Researcher: The target is a Fido domain-containing protein from Thermoplasmata, possibly just one domain of it. The site is mostly helical, with adjoining loops, and the binder is a nanobody.

Target sequence: MDEIIYPTIEEIEYYNTIAIELFRKSKHDQAKTIEQSYISQALKKMQQHSGDIYDKAAVLLNELTYIHAFESGNKRTAFLSTKQFILKNEGKFNIYDTTDNARVMIGIREKYYAQEELREWIEHGTIRTFQR

Starting nanobody: QVQLVESGGGSVQAGGSLRLSCAASGYTEDIFLMAWFRQAPGKGDERVAVIDRDGTMINYADSVKGRFTISQDNAKNTVYLQMNSLKPEDTALYYCASAGPRPSPKTPINWGQGTQVTVSS

Modelled complex:
């Protein structure tokens, strides 16, 4: 049984920098942590969650999308962080960055999906459409 | 570290096509994302396109959607920008960037020197 490699606060803040610098649509966006303790709380919840890397990844994705730890780029930061967590642990990340899947990220922020649905999305790439 | 070298720039008439290349060397295992940027005369930098190593994350600026395609050849550590239906406003210095999966002590983003694209009407 291999030890799971978790992200650090520094790495998640770095992914926010990447989200802003490489994906921003507005020159006014800045890579800025509003509340670092929200990141540490998300990581603690993820680590304490029982299950495999996909169960834990779903927690990370949900928490970082919802808790607004950053001034901007929260959804993209959550996506990048979750992808890197899966890849570091030799999993397969089956979510593509498409327009359809961008709507799923809105649904996550709106608490539309159960944790089990998010884990299935990460592992298998399938999820029900976010409807208004 | 990672070094980025762009090529494929040049002069072309409006409506034409060019394909840019960005070859990465050095510690290329430290590449997670690659991007194309451009700087037109008298304007700030614009992010043109982004791609991740497995091709699942692709994003374009609105100004180039449908005309430009980013792609990659991971065996050559090279990303490409296929530019079709070129317009005079696409005239710019085009340069690539890369980011690794972990924070770097030196810089979070590695930048290339760029290749000039000039589109005449």
């Amino acid at each position: 049984m291999d030890e799971i490699i978790y992200p650090t606060i520094e790495e998640i803040e770095y992914y926010n920098t990447i989200a802003i610098e490489l994906f921003r649509k507005s020159k006014h966006d800045q890579a800025k942590t509003i509340e670092q303790s929200y990141i540490s709380q998300a990581l603690k919840k993820m680590q304490q969650h029982s299950g495999d890397i996909y169960d834990k990844a779903a927690v990370l994705l949900n928490e970082l999308t919802y808790i607004h730890a950053f001034e901007s780029g929260n959804k993209r930061t959550a996506f990048l962080s979750t992808k890197q967590f899966i890849l570091k642990n030799e999993g397969k990340f089956n979510i593509y960055d498409t327009t359809d899947n961008a709507r799923v990220m809105i649904g996550i922020r709106e608490k539309y999906y159960a944790q089990e649905e998010l884990r299935e999305w990460i592992e298998h790439g399938t999820i029900r459409t976010f409807q208004r | 570290q990672v070094q980025l070298v762009e090529s494929g720039g040049g002069s072309v008439q409006a409506g034409g096509s060019l394909r840019l290349s960005c070859a990465a060397s050095g510690y290329t295992e430290d590449i997670f994302l690659m991007a194309w940027f451009r700087q037109a005369p008298g304007k700030g930098d614009e992010r043109v396109a982004v791609i991740d190593r497995d091709g699942t994350m692709i994003n374009y600026a609105d100004s180039v959607k449908g005309r430009f395609t980013i792609s990659q050849d991971n065996a050559k550590n090279t990303v490409y920008l296929q530019m079709n239906s070129l317009k005079p406003e696409d005239t710019a210095l085009y340069y690539c960037a890369s980011a690794g999966p972990r924070p770097s002590p030196k810089t979070p983003i590695n930048w290339g020197q760029g290749t000039q694209v000039t589109v005449s009407s």

Modeller: All structures and binding effects here are computed, not measured. Numbering runs sequentially along each chain rather than following an antibody scheme, and mutations are always in the binder.

Researcher: Does F32→Y with V50→P make the nanobody less effective at binding?

Modeller: Yes, it is predicted to be less effective. In CDR1, Y32 keeps the contact with target Q84 but loses L80. In CDR2, P50 still meets target F23, while the binder's framework R47 loses its hydrogen bond to the target's L22 backbone. The start remains the working design.

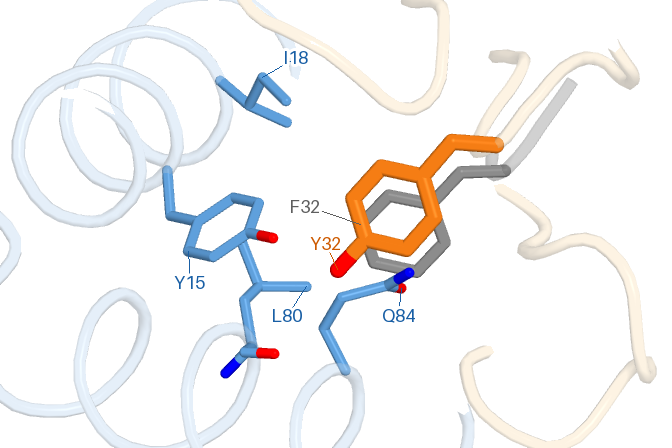
F32→Y near target L80 and Q84, with the old side chain gray, the new orange and target residues blue. Only one of the repeated predictions is pictured each time, with dashes for its possible hydrogen bonds; the discussion ignores those that don't recur across predictions.

Researcher: Consider D52→E with I109→P. Does the pair raise, lower or preserve binding?

Modeller: It lowers predicted binding sharply. E52 retains the salt bridge to target K83, but proline in CDR3 gives up isoleucine's packing against target E21 and L22. Binder F32 and M57 also lose hydrophobic contacts.

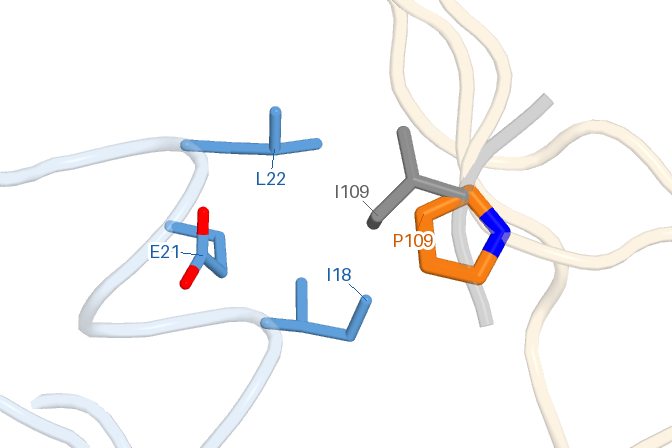
I109→P beside target I18, E21 and L22.

Researcher: Comment on whether T56→L with R102→K favours binding.

Modeller: It disfavours binding in the model. Leucine stays against target Y96 but lacks the hydroxyl that bonds to target K83. Binder position 102 is marginal with either side chain.

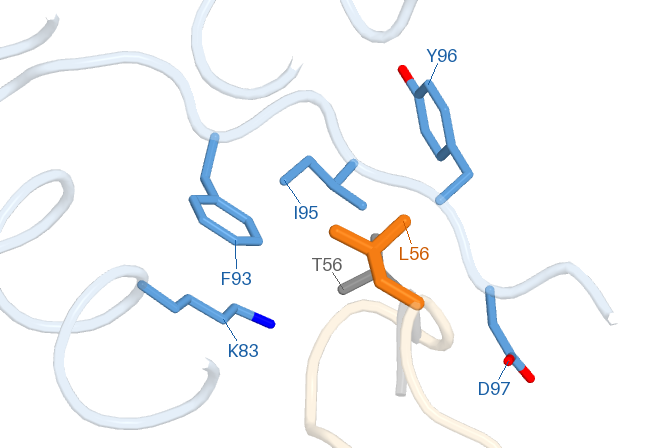
T56→L beside target K83 and Y96.

Researcher: How does L33→W with D52→W alter recognition?

Modeller: Predicted recognition worsens greatly, and the variant cannot be placed reliably. L33 originally rests against target L22 and F23, and D52 pairs with target K83. Two tryptophans may be too bulky there.

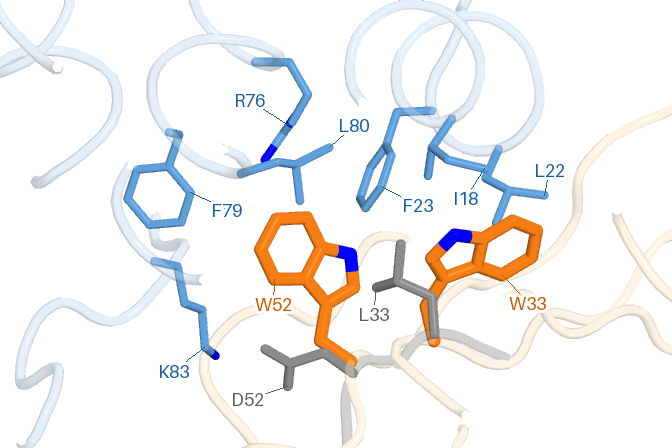
L33→W and D52→W laid onto the earlier pose, near target L22, F23 and K83.

Researcher: Does T56→S leave the target bound more firmly than the working design does?

Modeller: No, less firmly, by prediction. Serine keeps the hydrogen bonds to target K83 and D97 and adds contact with F93, while binder M57 loses target D97. These contacts don't clearly explain the decline.

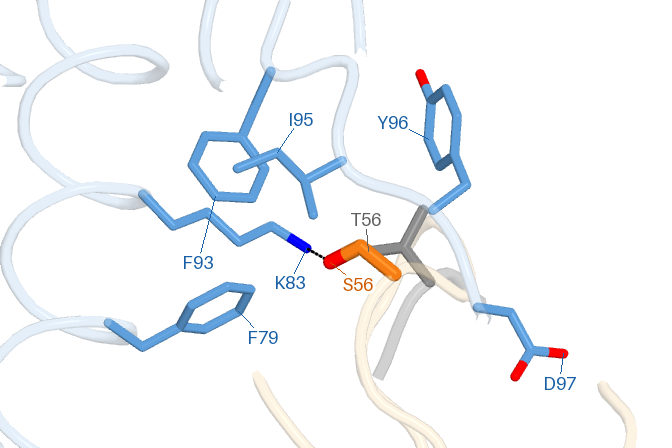
T56→S among target K83, F93, Y96 and D97.

Researcher: Does T56→Y make the binder less effective?

Modeller: Yes, modelled binding weakens. The ring lies against target K83, F93 and Y96, exchanging the hydrogen bond to K83 for one to the F93 backbone. Extra contact need not mean a better fit.

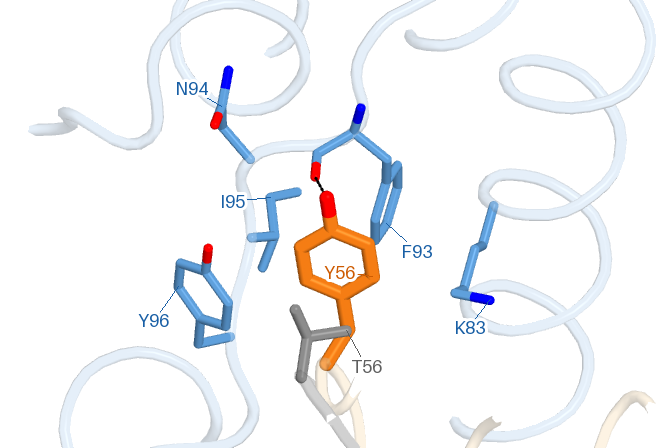
T56→Y beside target K83, F93 and Y96.

Researcher: Take I58→E with R102→H. Is binding raised, lowered or preserved?

Modeller: Predicted binding is about preserved, and the working design stays. Before and after, position 58 only grazes target D97, and 102 skims target E11 and Y14, which may explain the tolerance.

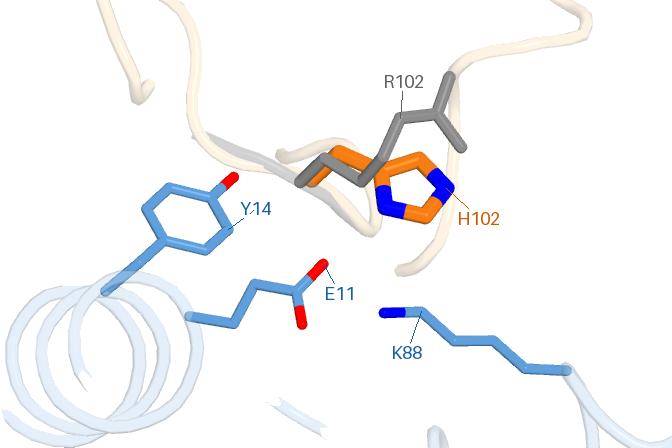
R102→H near target E11, Y14 and K88.

Researcher: Does M57→V with N59→F favour or disfavour binding?

Modeller: It strongly disfavours predicted binding. Methionine reaches a hydrophobic patch of target F23, F79 and L80, which the shorter valine misses. F59 only brushes target F23, where asparagine fits closely, and binder T56 loses both hydrogen bonds.

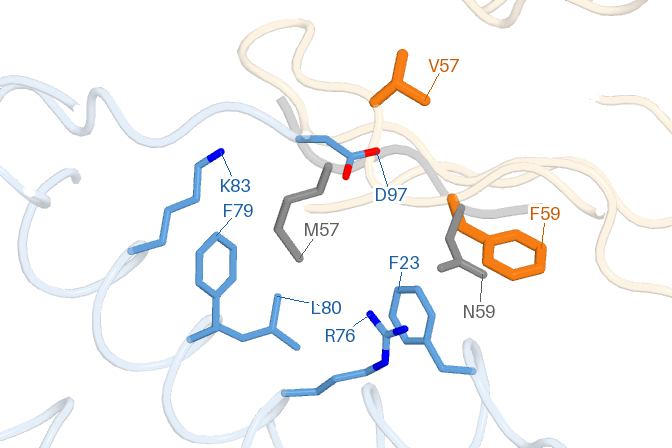
M57→V and N59→F near target F23, F79, L80 and D97.

Researcher: How does M57→Y alone alter recognition?

Modeller: Recognition worsens in the model. Tyrosine keeps target F79 and D97 but loses F23 and L80, suggesting that a flexible chain fits this patch better than a rigid ring.

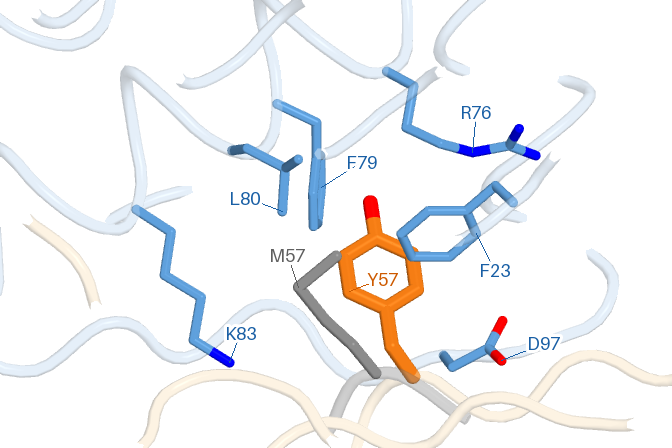
M57→Y among target F23, F79, L80 and D97.

Researcher: Is the target held more firmly with A35→F and A99→W?

Modeller: No, far less firmly by prediction, with no dependable pose. A35 sits just within reach of target L22, and A99 lies against target I18. At least one probably lacks room for a ring.

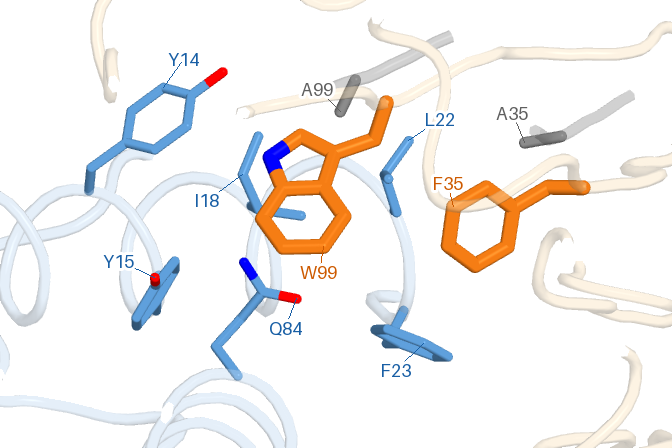
A35→F and A99→W with target Y14, I18 and L22.

Researcher: Does I58→N with P101→M render the binder less effective?

Modeller: No, it is predicted to be about equally effective, and neither mutation is kept. N58 remains peripheral. M101 preserves the backbone hydrogen bond to target Y15 and adds contact with Q84, while binder F32 trades target L80 for Y15.

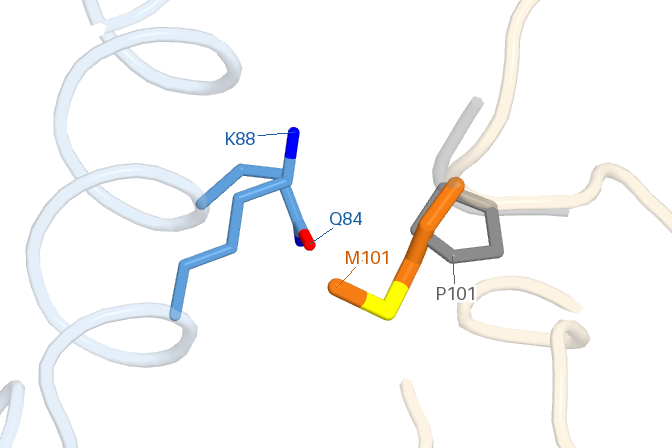
P101→M near target Q84 and K88.

Researcher: Consider A99→S with P108→R. Does binding rise, fall or hold?

Modeller: Computed binding falls. Position 99 still meets target I18, and 108 still meets target Y14, so the contacts leave this unexplained.

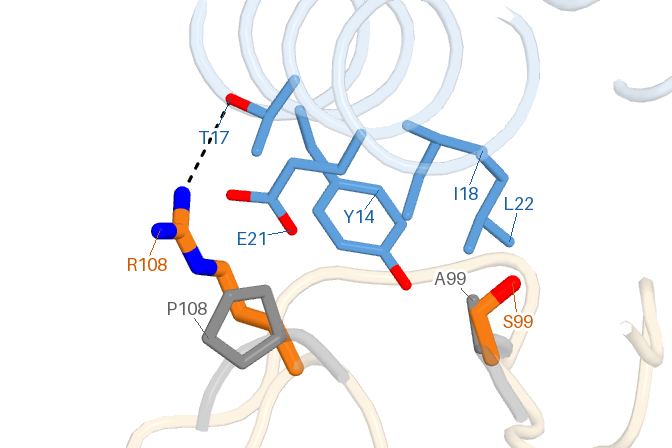
A99→S and P108→R beside target Y14 and I18.

Researcher: Comment on whether T56→M with P101→S favours binding.

Modeller: It favours predicted binding, and this variant becomes the working design. M56 gives up the hydrogen bond to target K83 but lies along target N94 and Y96, keeping the backbone pairing with D97. S101 retains the backbone bond to target Y15, and binder R102 gains one to target Y14. Methionine's flexibility may suit the target loop, but either mutation could be responsible.

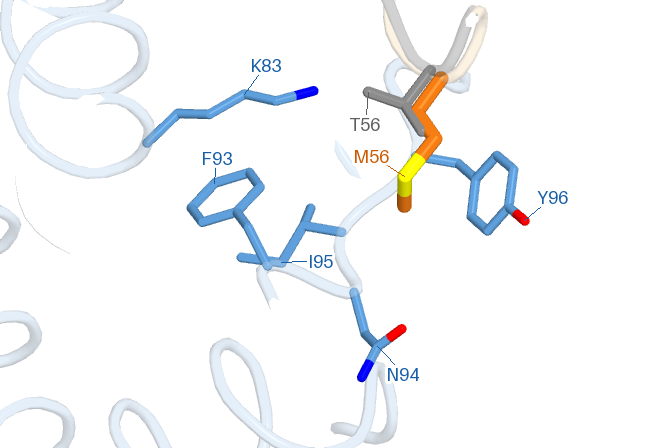
T56→M beside target K83, N94 and Y96.

Researcher: How does L33→F alter recognition?

Modeller: Predicted recognition improves, and the mutation is carried forward. Phenylalanine keeps target L22 and F23 and also reaches I18 and L80, apparently filling a hydrophobic space between helices. Binder F32 shifts from target L80 to L87, and binder A99 loses target I18.

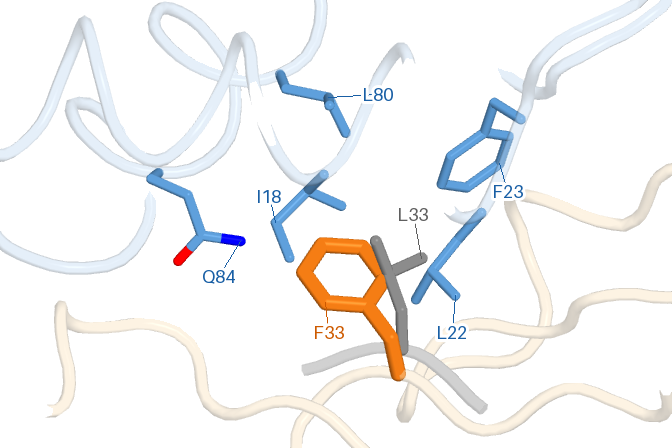
L33→F among target I18, L22, F23 and L80.

Researcher: Does F33→Y with P108→K hold the target more firmly than the working design?

Modeller: Yes, more firmly in the model, and both are kept. Y33 loses target L22 but retains I18, F23 and L80 and gains a hydrogen bond to Q84, plausibly satisfying its new hydroxyl. K108 settles against target Y14, which proline only grazes in the preceding design. Their separate contributions are unknown.

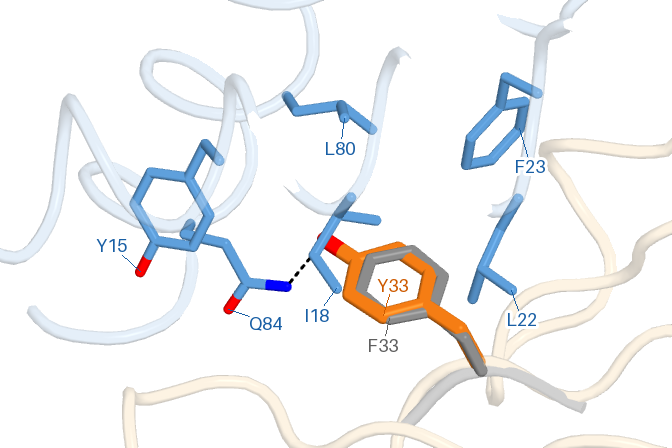
F33→Y among target I18, F23, L80 and Q84.

Researcher: Does I58→P with S101→A make the binder less effective?

Modeller: Yes, predicted binding drops. A101 keeps the backbone bond to target Y15, but P58 makes no lasting contact. Binder M56 loses target N94 and I95, and binder M57 loses target L80, so proline may be distorting CDR2.

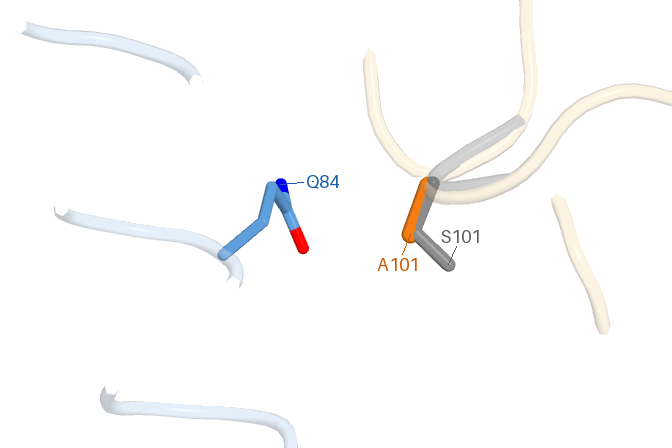
S101→A near target Q84.

Researcher: Take A35→V with G100→D. Does that raise, lower or preserve binding?

Modeller: It lowers modelled binding greatly. V35 gains packing against target L22, and D100 keeps glycine's backbone bond to target Y14. However, binder Y33 loses its bond to target Q84, and binder F32 loses target L87. Added bulk or charge may displace CDR1.

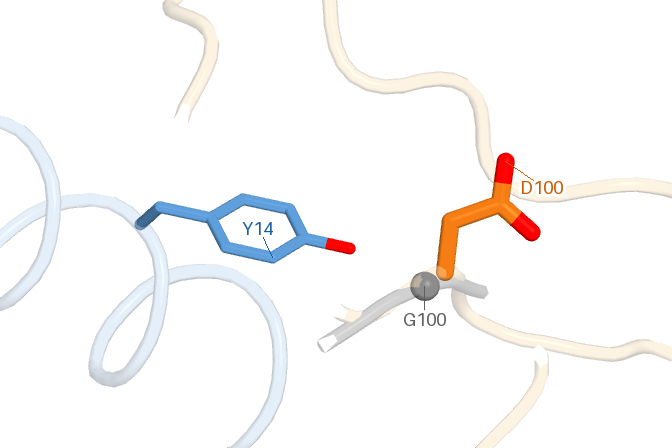
G100→D beside target Y14.

Researcher: Which design comes out best?

Modeller: The one carrying L33→Y, T56→M, P101→S and P108→K. It is predicted to bind far better than the start, with a confidently modelled interface.

Final sequence: QVQLVESGGGSVQAGGSLRLSCAASGYTEDIFYMAWFRQAPGKGDERVAVIDRDGMMINYADSVKGRFTISQDNAKNTVYLQMNSLKPEDTALYYCASAGSRPSPKTKINWGQGTQVTVSS

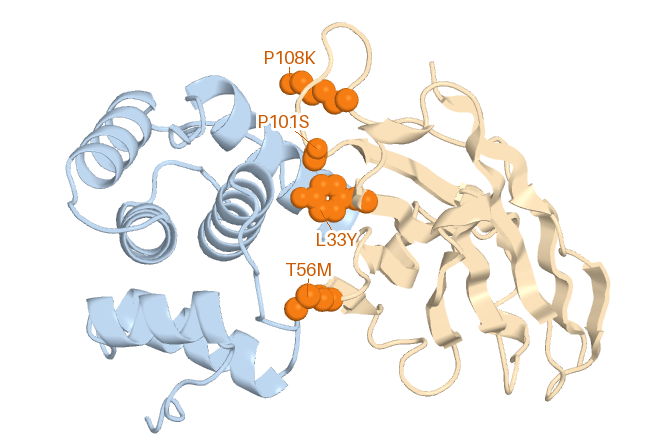
The final complex, with the target pale blue, the binder pale orange and side chains that differ from the start as orange spheres.

Researcher: What does this target want from a binder?

Modeller: The predictions favour covering target I18, F23, F79 and L80 with a single aromatic ring at binder position 33 and a flexible methionine at 57, both supported by single mutations. Tyrosine at 33 also bonds to target Q84. M56 along the target's N94 to Y96 loop, S101 and K108 belong to favoured pairs, though none is tested alone.

Around that core, the binder's acidic D52 and D54 pair with target K83, its F37 and I109 cover target L22, and its backbone at 56, 100 and 101 bonds to target D97, Y14 and Y15. Binder positions 58 and 102 tolerate some polar replacements.

The predictions disfavour serine or tyrosine at 56 and tyrosine at 57. On the weaker evidence of paired mutations, they also argue against shortening 57, prolines at 50, 58 or 109, tryptophans at 33 and 52, and larger side chains at 35, 99 or 100.